Target, a cyclase from Actinomycetota (possibly one domain of it): MTTLRIEHPTPDYDAWKQVFDADPLGREQSGVRGYRILRSVGDPTLVMIDLDFDSAGEAESFLTRLRVLWQSNPLLTGNPKARVVETAESKDY

Starting binder, a 113-residue nanobody: DVQLQASGGGSVQAGGSLRLSCVASQNISSFLVVGWYRQVPGSQRERVALISGVYTQYAGSVEGRFTISRDNAKNSIYLQMNNLKPEDSAVYYCRAIGRGSYWGQGTQVTVSS

In silico complex, binder last:
């Protein structure tokens, strides 16, 4: 399982969420298997998004397209940070 | 507040063409996503075509037949619909998304066999 992990400020979460839900890059067609939107408990302007892929190649291709999209409206996402990661260990208690 | 006015719907025989237009009251270059949705009675609105930055996306059922475009100087979004099929019959809505999400009034497209 490969995950594209994104973090950015979102001064207006509802506006950001409208764009996310419109899905302008086509997440499923791009190989996204699922996603999680996480919000910082202590910082309401911070959002984190995990997008799960079958491969790092799909995640990197999507990130390339997403960076172009971010440049189109930097005021909505500020300066996003993104990393392609793999699960090294997972345990339920 | 942003207003969107959609027009260009009508009746056409299968295989025909229509061009939908949507005029915004504000500069459409300020929106991250603009596009067209459609709705048949009893169903939810479905995405037909979107523009976001340099990217366009089409529903699979219309790809190759429909072309979305925009003209920022005229604050307008267009949908060129070619080779129309009866299943394309719906009310078509334009949408603009930025700091808010705005919808135009619907325009009816009816395609007869």
């Amino acid at each position: 399982m490969t995950t594209l992990r994104i973090e950015h400020p979102t001064p207006d979460y509802d506006a950001w969420k409208q764009v996310f839900d419109a899905d302008p890059l086509g997440r499923e067609q791009s190989g996204v298997r699922g996603y999680r939107i996480l919000r910082s408990v202590g910082d309401p302007t911070l959002v984190m998004i995990d997008l799960d892929f079958d491969s790092a190649g799909e995640a990197e291709s999507f990130l390339t397209r997403l960076r172009v999209l971010w440049q189109s409206n930097p005021l909505l996402t500020g300066n996003p940070k993104a990393r392609v990661v793999e699960t090294a260990e997972s345990k339920d208690y | 507040d942003v207003q969107l006015q959609a027009s260009g719907g009508g009746s056409v025989q299968a295989g025909g063409s229509l061009r939908l237009s949507c005029v915004a009251s504000q500069n459409i270059s300020s929106f991250l996503v603009v596009g067209w949705y459609r709705q048949v009675p009893g169903s939810q609105r479905e995405r037909v075509a979107l523009i976001s930055g340099v990217y366009t996306q089409y529903a699979g059922s219309v790809e190759g037949r429909f072309t979305i475009s925009r003209d920022n100087a005229k604050n307008s979004i267009y949908l060129q619909m070619n080779n129309l099929k009866p299943e394309d019959s719906a009310v078509y809505y334009c949408r603009a998304i930025g700091r808010g999400s705005y919808w135009g009034q619907g325009t009816q497209v009816t395609v007869s066999s």

The site comprised target helix residues A15, Q18, V19, A22, Q29, R65, V68 and L69, together with two loop segments, one running from D23 to G26 and the other bearing N73, L75 and L76. Numbering is sequential along each chain and follows no antibody scheme.

In the starting complex, binder L32 and V33 in CDR1 lay against the target, the first on V19 and N73, the second on P24. In CDR2, L50 met target A22, S52 met P24, and Y55 rested on L25, R65 and V68. Framework R47 hydrogen-bonded to the target backbone at A22 and D23, and I97 in CDR3 covered target Q18 and V19. All structures and outcomes described here were computed rather than measured. Each mutant was made from, and compared with, the best design so far, called the incumbent.

## Mutant 1

The binder received L50->K, G53->S, Y55->F and S101->Y. L50 had rested on target A22, and Y55 had supplemented its packing with a hydrogen bond to the backbone of R65. G53 and S101 had only grazed target S72 and Q18, respectively.

The prediction was that these substitutions may render the binder far less potent, and the starting design was retained. No reliable binding geometry emerged, so contacts could not explain the loss.

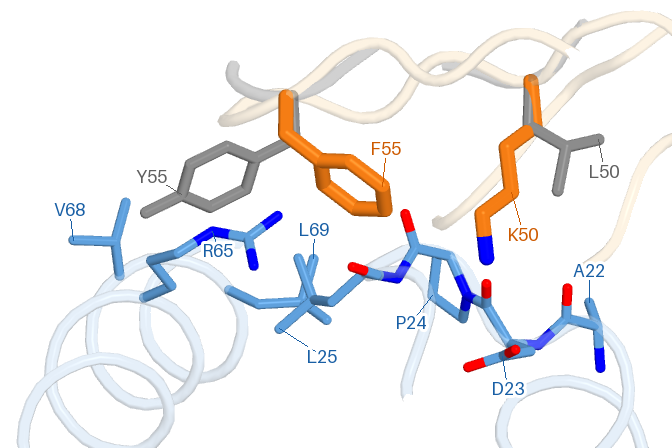
Y55->F and L50->K laid onto the incumbent's pose near target A22, L25 and R65, with old side chains gray, new ones orange and target residues blue. Each close-up shows one of several predicted models, with close polar atoms joined by dashes; a bond that most other predictions lack is treated as absent in the text.

## Mutant 2

S52->F, G53->Y, Q57->Y and S101->Y introduced four aromatic rings. Binder S52 had sat against target P24, while Q57 had skimmed the D23 to G26 loop and Q29. G53 and S101 had lain at the edge of the site.

Affinity was estimated to be far lower than the incumbent's, and the mutant was dropped. It could not be placed with confidence. Crowding at target P24 was one possible cause, though any of the rings could have contributed.

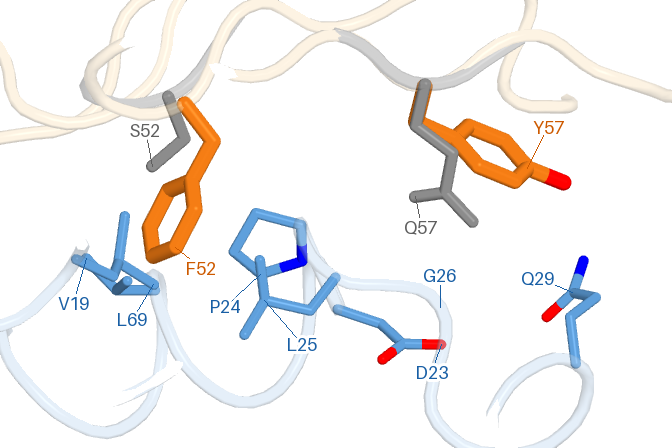
S52->F and Q57->Y laid onto the incumbent's pose near target D23, P24, L25 and G26.

## Mutant 3

This mutant combined L32->W, S52->I, Q57->N and R99->M. Binder L32 had contacted target V19 and N73, and S52 had contacted P24. Q57 had brushed the P24 loop, as R99 had brushed target D12, A15 and L75.

Binding was modelled for the set, which hurt it severely, and the incumbent stood. No dependable complex was obtained. The added bulk at positions 32 and 52 may have exceeded the available room.

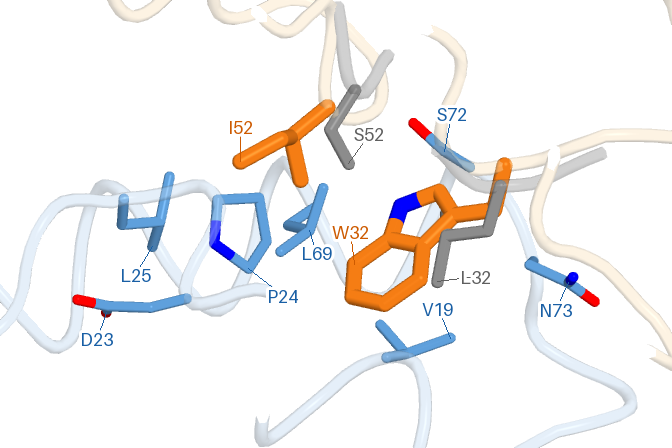
L32->W and S52->I superimposed on the incumbent's pose near target V19, P24 and N73.

## Mutant 4

The substitutions were V34->L, G53->V, Y55->F and Q57->N. Of the binder residues replaced, only Y55 had been firmly engaged, on target L25, R65 and V68. V34 had made no lasting contact, and G53 and Q57 only marginal ones.

Taken together, these appeared to disfavor predicted binding strongly and were discarded. The binder's placement was uncertain, leaving the cause unresolved.

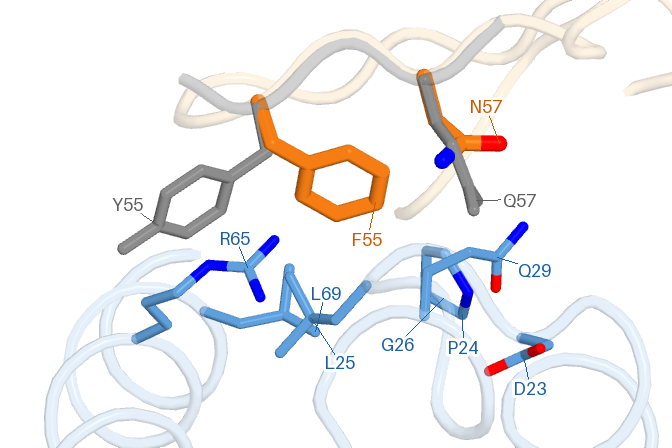
Y55->F and Q57->N laid onto the incumbent's pose near target P24, L25 and R65.

## Mutant 5

L32->I moved the branch point of the binder side chain facing target V19 and N73. S52->A removed a hydroxyl beside target P24.

By prediction, the pair may render the binder more potent, and this mutant became the incumbent. I32 and A52 kept the same partners, so any benefit probably lay in the quality of fit. A small nonpolar side chain plausibly suited the proline ring better than serine, whose hydroxyl is costly to bury, but the two substitutions were not tested separately.

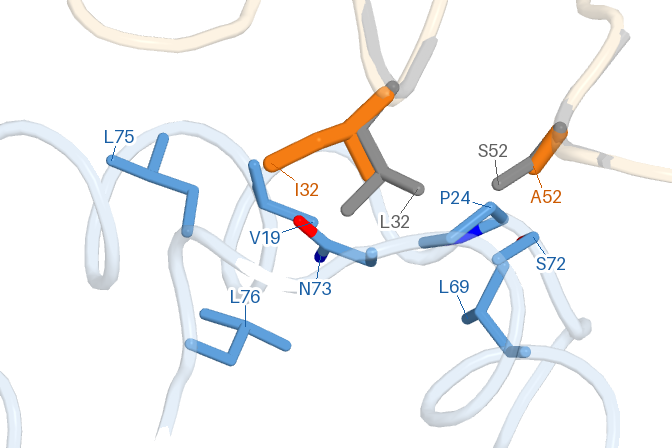
L32->I and S52->A with target V19, P24 and N73.

## Mutant 6

I97->V shortened the binder residue covering target Q18 and V19. G98->H added a side chain where glycine had just reached target A15.

The mutant's affinity was estimated to be lower than the incumbent's, and it was not kept. V97 retained both partners, while H98 remained peripheral. Binder R99 gained a salt bridge to target D12, but L50 lost its contact with A22, and R95 and S101 lost their hydrogen bond and packing, respectively, with Q18. The new ion pair apparently did not repay these losses.

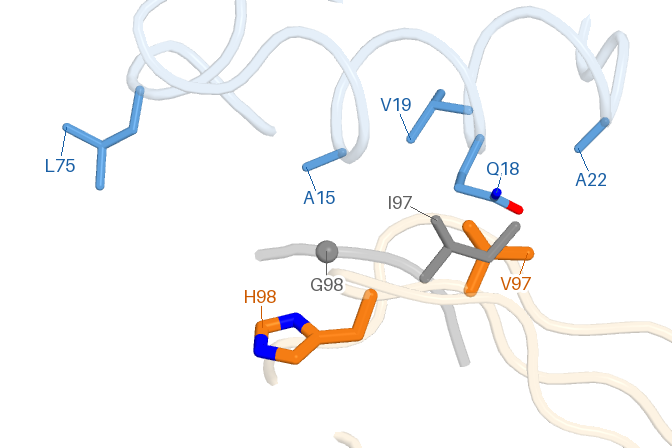
I97->V and G98->H with target A15, Q18 and V19.

## Mutant 7

I32->V, G53->Y, I97->Y and S101->T were made together. Binder I32 had lain on target V19 and N73, I97 on Q18 and V19, and S101 on Q18. G53 had grazed target L69 and S72.

Binding was computed for the combination, which hurt it, so the incumbent remained. Y53 settled on target L69 and S72, and T101 hydrogen-bonded to Q18. However, V32 now met N73 and P74, and Y97 met Q18 and A22, so both had left target V19. Uncovering this nonpolar residue may have been costly, as may losing the binder's R47 salt bridge to D23 and R95 hydrogen bond to Q18.

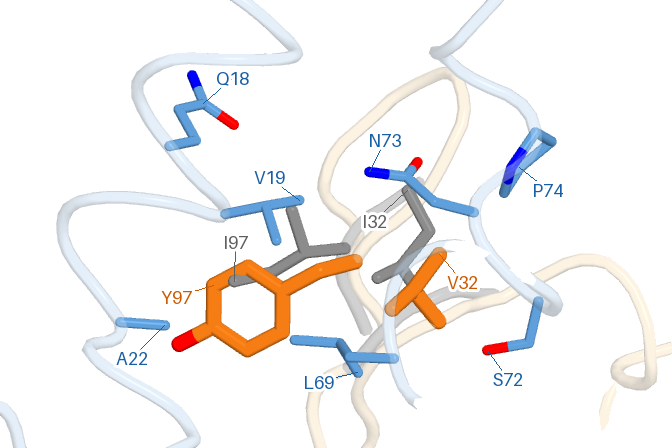
I32->V and I97->Y with target Q18, V19, A22, N73 and P74.

## Mutant 8

This mutant carried I32->L, V33->L, G53->N and Q57->G. Binder I32 had engaged target V19 and N73, and V33 had engaged P24. G53 and Q57 had made only glancing contacts.

As a group, the substitutions appeared to disfavor modelled binding and were set aside. L32 added target L76 and a backbone hydrogen bond to N73, N53 bonded through its backbone to S72, and L33 stayed on P24. Yet binder A52 lost P24, and R47 lost its links to A22 and D23. Gains along one target loop seemed to have been outweighed by losses along the other.

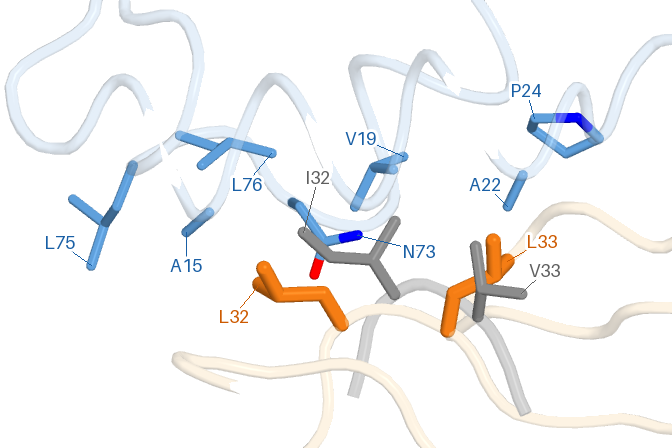
I32->L and V33->L with target V19, P24, N73 and L76.

## Mutant 9

V33->Y and Q57->F placed two rings near target P24, which binder V33 had pressed against and Q57 had lightly touched.

The calculation suggested that these may render the binder far less potent, and neither was kept. No credible arrangement of the complex was found. The surface around P24 may have lacked room for the rings.

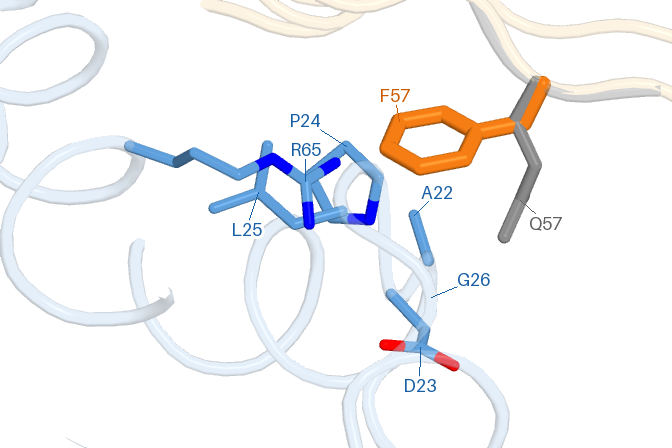
Q57->F laid onto the incumbent's pose near target D23, P24, L25 and G26.

## Mutant 10

Y55->F and R95->P each removed a side-chain hydrogen bond donor. Binder Y55 had bonded to the backbone of target R65 while resting on L25, R65 and V68, and R95 had bonded to target Q18.

Affinity was estimated to be close to that of the incumbent, which kept its place. F55 preserved the ring contacts and added target L69. P95 made no lasting contact, but the backbones of binder G98 and R99 took up hydrogen bonds to Q18. These replacements may have offset the losses.

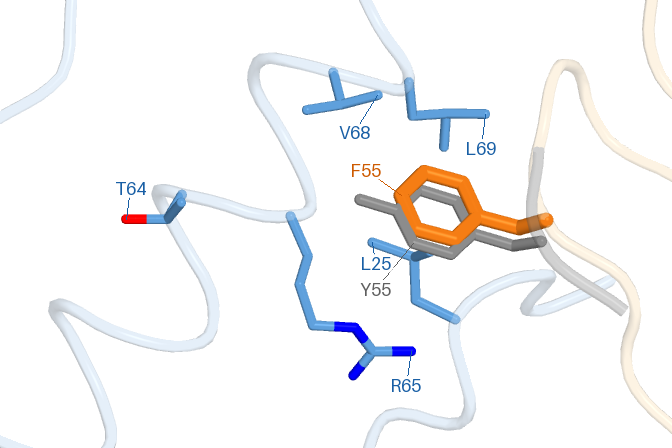
Y55->F with target L25, R65, V68 and L69.

## Mutant 11

I32->L restored leucine opposite target V19 and N73, and A52->V enlarged the binder residue touching target P24.

Binding was evaluated computationally for the pair, which hurt it greatly, and the mutant was rejected. It had no trustworthy docked structure. Because L32 had permitted a defined complex in the starting design and mutant 8, suspicion fell on V52, whose branched side chain probably crowded P24.

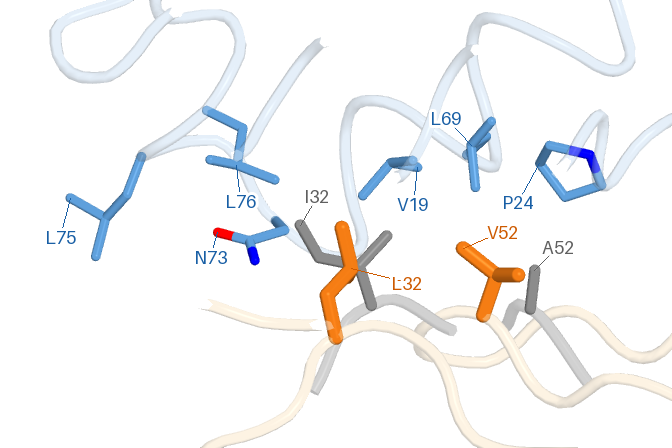
I32->L and A52->V with target V19, P24 and N73.

## Mutant 12

The substitutions were L50->A, A52->I, Y55->W and R99->M. In the incumbent, L50 had contacted target A22, A52 had met P24, Y55 had covered L25, R65 and V68, and R99 had leaned on L75.

Collectively, they appeared to disfavor predicted binding heavily, and none was carried forward. Without a reliable complex, blame could not be assigned. Still, every mutant with phenylalanine, isoleucine or valine at position 52 had fared this way, consistent with a tight size limit.

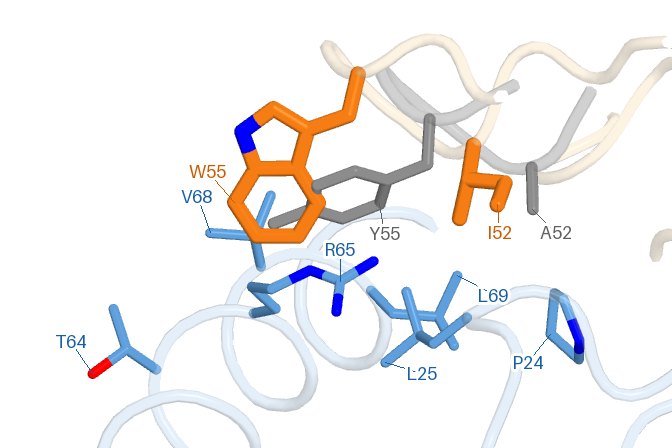
Y55->W and A52->I with target P24, L25, R65 and V68.

## Mutant 13

Y55->W enlarged the binder ring lying on target L25, R65 and V68. Q57->R lengthened a side chain that had skimmed target D23 to G26.

In the model, this pair may render the binder less potent, so the incumbent stayed. R57 lay along target P24, L25 and G26 and hydrogen-bonded to Q29. W55, however, lost V68 and the bond to R65, and binder R47 lost its salt bridge to D23. The indole possibly fitted this patch less well than a six-membered ring.

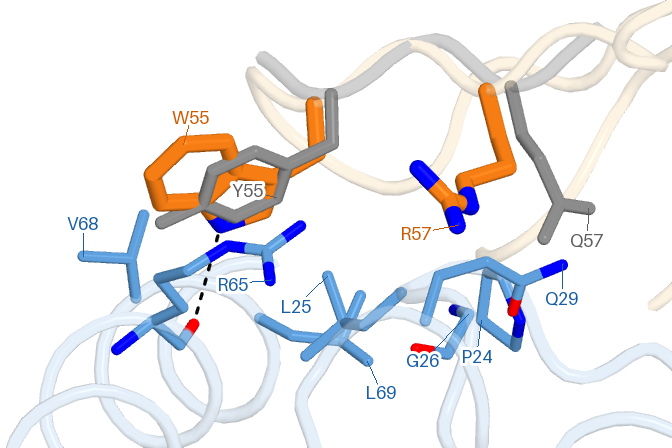
Q57->R and Y55->W with target P24, L25, Q29, R65 and V68.

## Mutant 14

Q57->N shortened the binder amide at the fringe of the target's P24 loop. R99->L replaced the charged residue leaning on target L75.

This mutant's affinity was estimated to be higher, and it became the incumbent. N57 fitted against P24 and L99 kept L75, although binder R47 lost its hydrogen bond to A22 and S101 its packing on Q18. Leucine was plausibly the better partner for a nonpolar patch, and the shorter amide may have sat more snugly, but their shares were unknown.

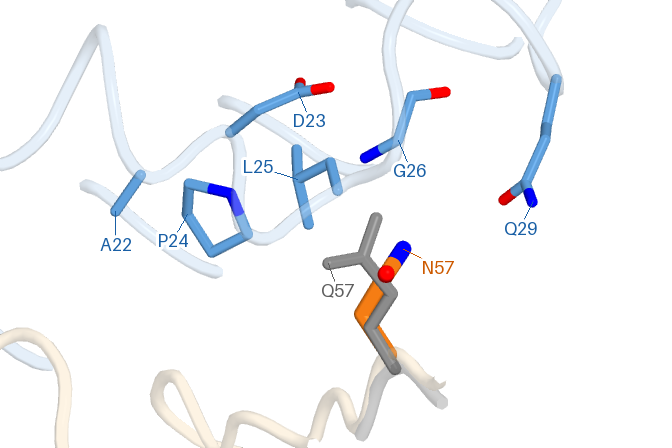
Q57->N with target D23, P24, L25 and G26.

## Mutant 15

V54->I extended a binder residue that had scarcely reached target V68. I97->K put a charge where isoleucine had covered target Q18 and V19.

Binding was modelled for the two substitutions, which hurt it badly, and both were abandoned. No well-defined complex resulted. The cost of burying lysine against V19 offered a reasonable but unconfirmed explanation.

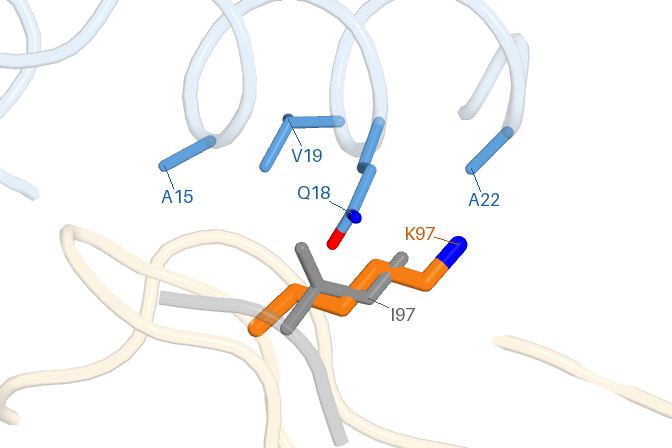
I97->K with target A15, Q18, V19 and A22.

## Mutant 16

I32->Q introduced an amide at a binder position that by now touched target V19, N73 and L76. V54->A trimmed the residue bordering target V68.

Taken as a pair, these appeared to disfavor computed binding sharply, and the incumbent held. Q32 kept only N73, and A54 had no stable partner. Binder V33 shifted from target P24 to V19, while L99 reached L76. The likeliest reading was that position 32 needed a nonpolar side chain, for which its neighbors could not compensate.

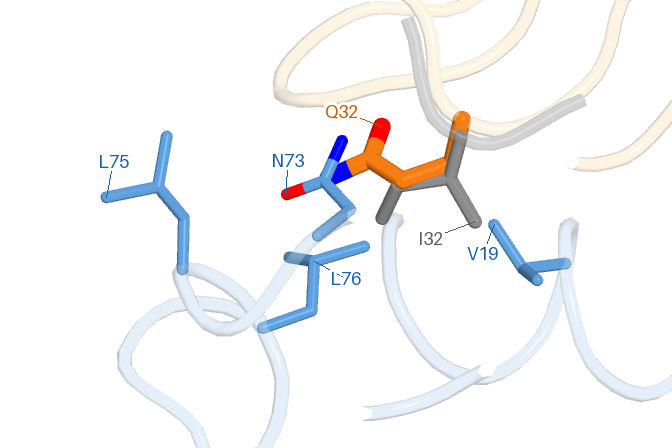
I32->Q with target V19, N73, L75 and L76.

## Mutant 17

V34->L, Y55->F, I97->L and S101->N were combined. Binder V34 had lacked a regular partner, and Y55 had rested on target L25, R65 and V68, bonding to the R65 backbone. I97 had covered target Q18 and V19, and S101 had hydrogen-bonded to Q18.

The prediction was that this set may render the binder more potent, and it replaced the incumbent. F55 gave up the hydrogen bond and gained target L69. L97 and N101 preserved their predecessors' contacts, and L34 stayed clear of the target. Binder L99 gained L76, while N57 lost its packing on P24. Broader nonpolar contact may have helped, but no single substitution could be credited, particularly as Y55->F had been part of a neutral pair in mutant 10.

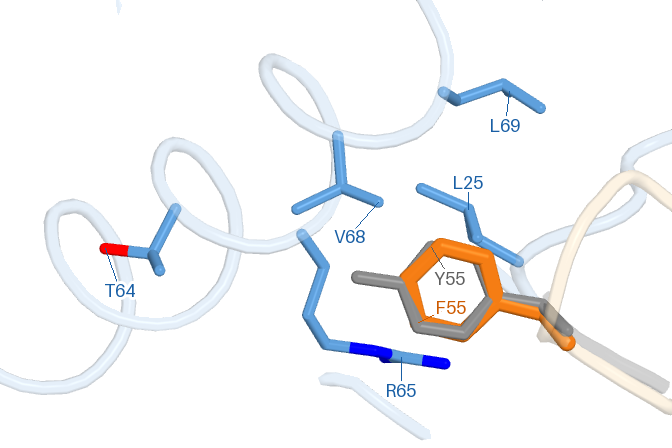
Y55->F with target L25, T64, R65, V68 and L69.

## The resulting design

Mutant 17 was the best overall, predicted to bind far better than the starting nanobody. It carried L32->I, V34->L, S52->A, Y55->F, Q57->N, I97->L, R99->L and S101->N.

Final sequence: DVQLQASGGGSVQAGGSLRLSCVASQNISSFIVLGWYRQVPGSQRERVALIAGVFTNYAGSVEGRFTISRDNAKNSIYLQMNNLKPEDSAVYYCRALGLGNYWGQGTQVTVSS

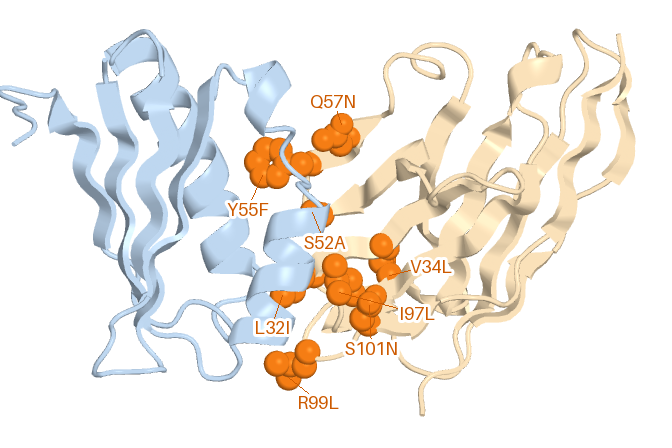
The whole final complex, with the target pale blue, the binder pale orange and side chains that differ from the start as orange spheres.

The predictions favored a mostly nonpolar binding face with closely matched side-chain sizes. Medium aliphatic residues served at binder positions 32, 97 and 99, with I32 on target V19, N73 and L76, L97 on Q18 and V19, and L99 on L76. Target P24 was best met by compact V33 and A52. Position 55 suited a six-membered aromatic ring across target L25, R65, V68 and L69, and its hydroxyl seemed dispensable. Polar residues completed the interface, with binder R95 and N101 hydrogen-bonding to target Q18, and N57 to the backbone of P24.

The predictions disfavored designs with valine or anything larger at position 52, enlarged residues at 33, glutamine or tryptophan at 32, tryptophan at 55, aromatic rings at 57, or lysine or tyrosine at 97. Because every mutant carried several substitutions, these preferences remained inferences. New contacts at the rim generally failed to improve predicted binding when the hold on target V19, P24 or V68 was loosened.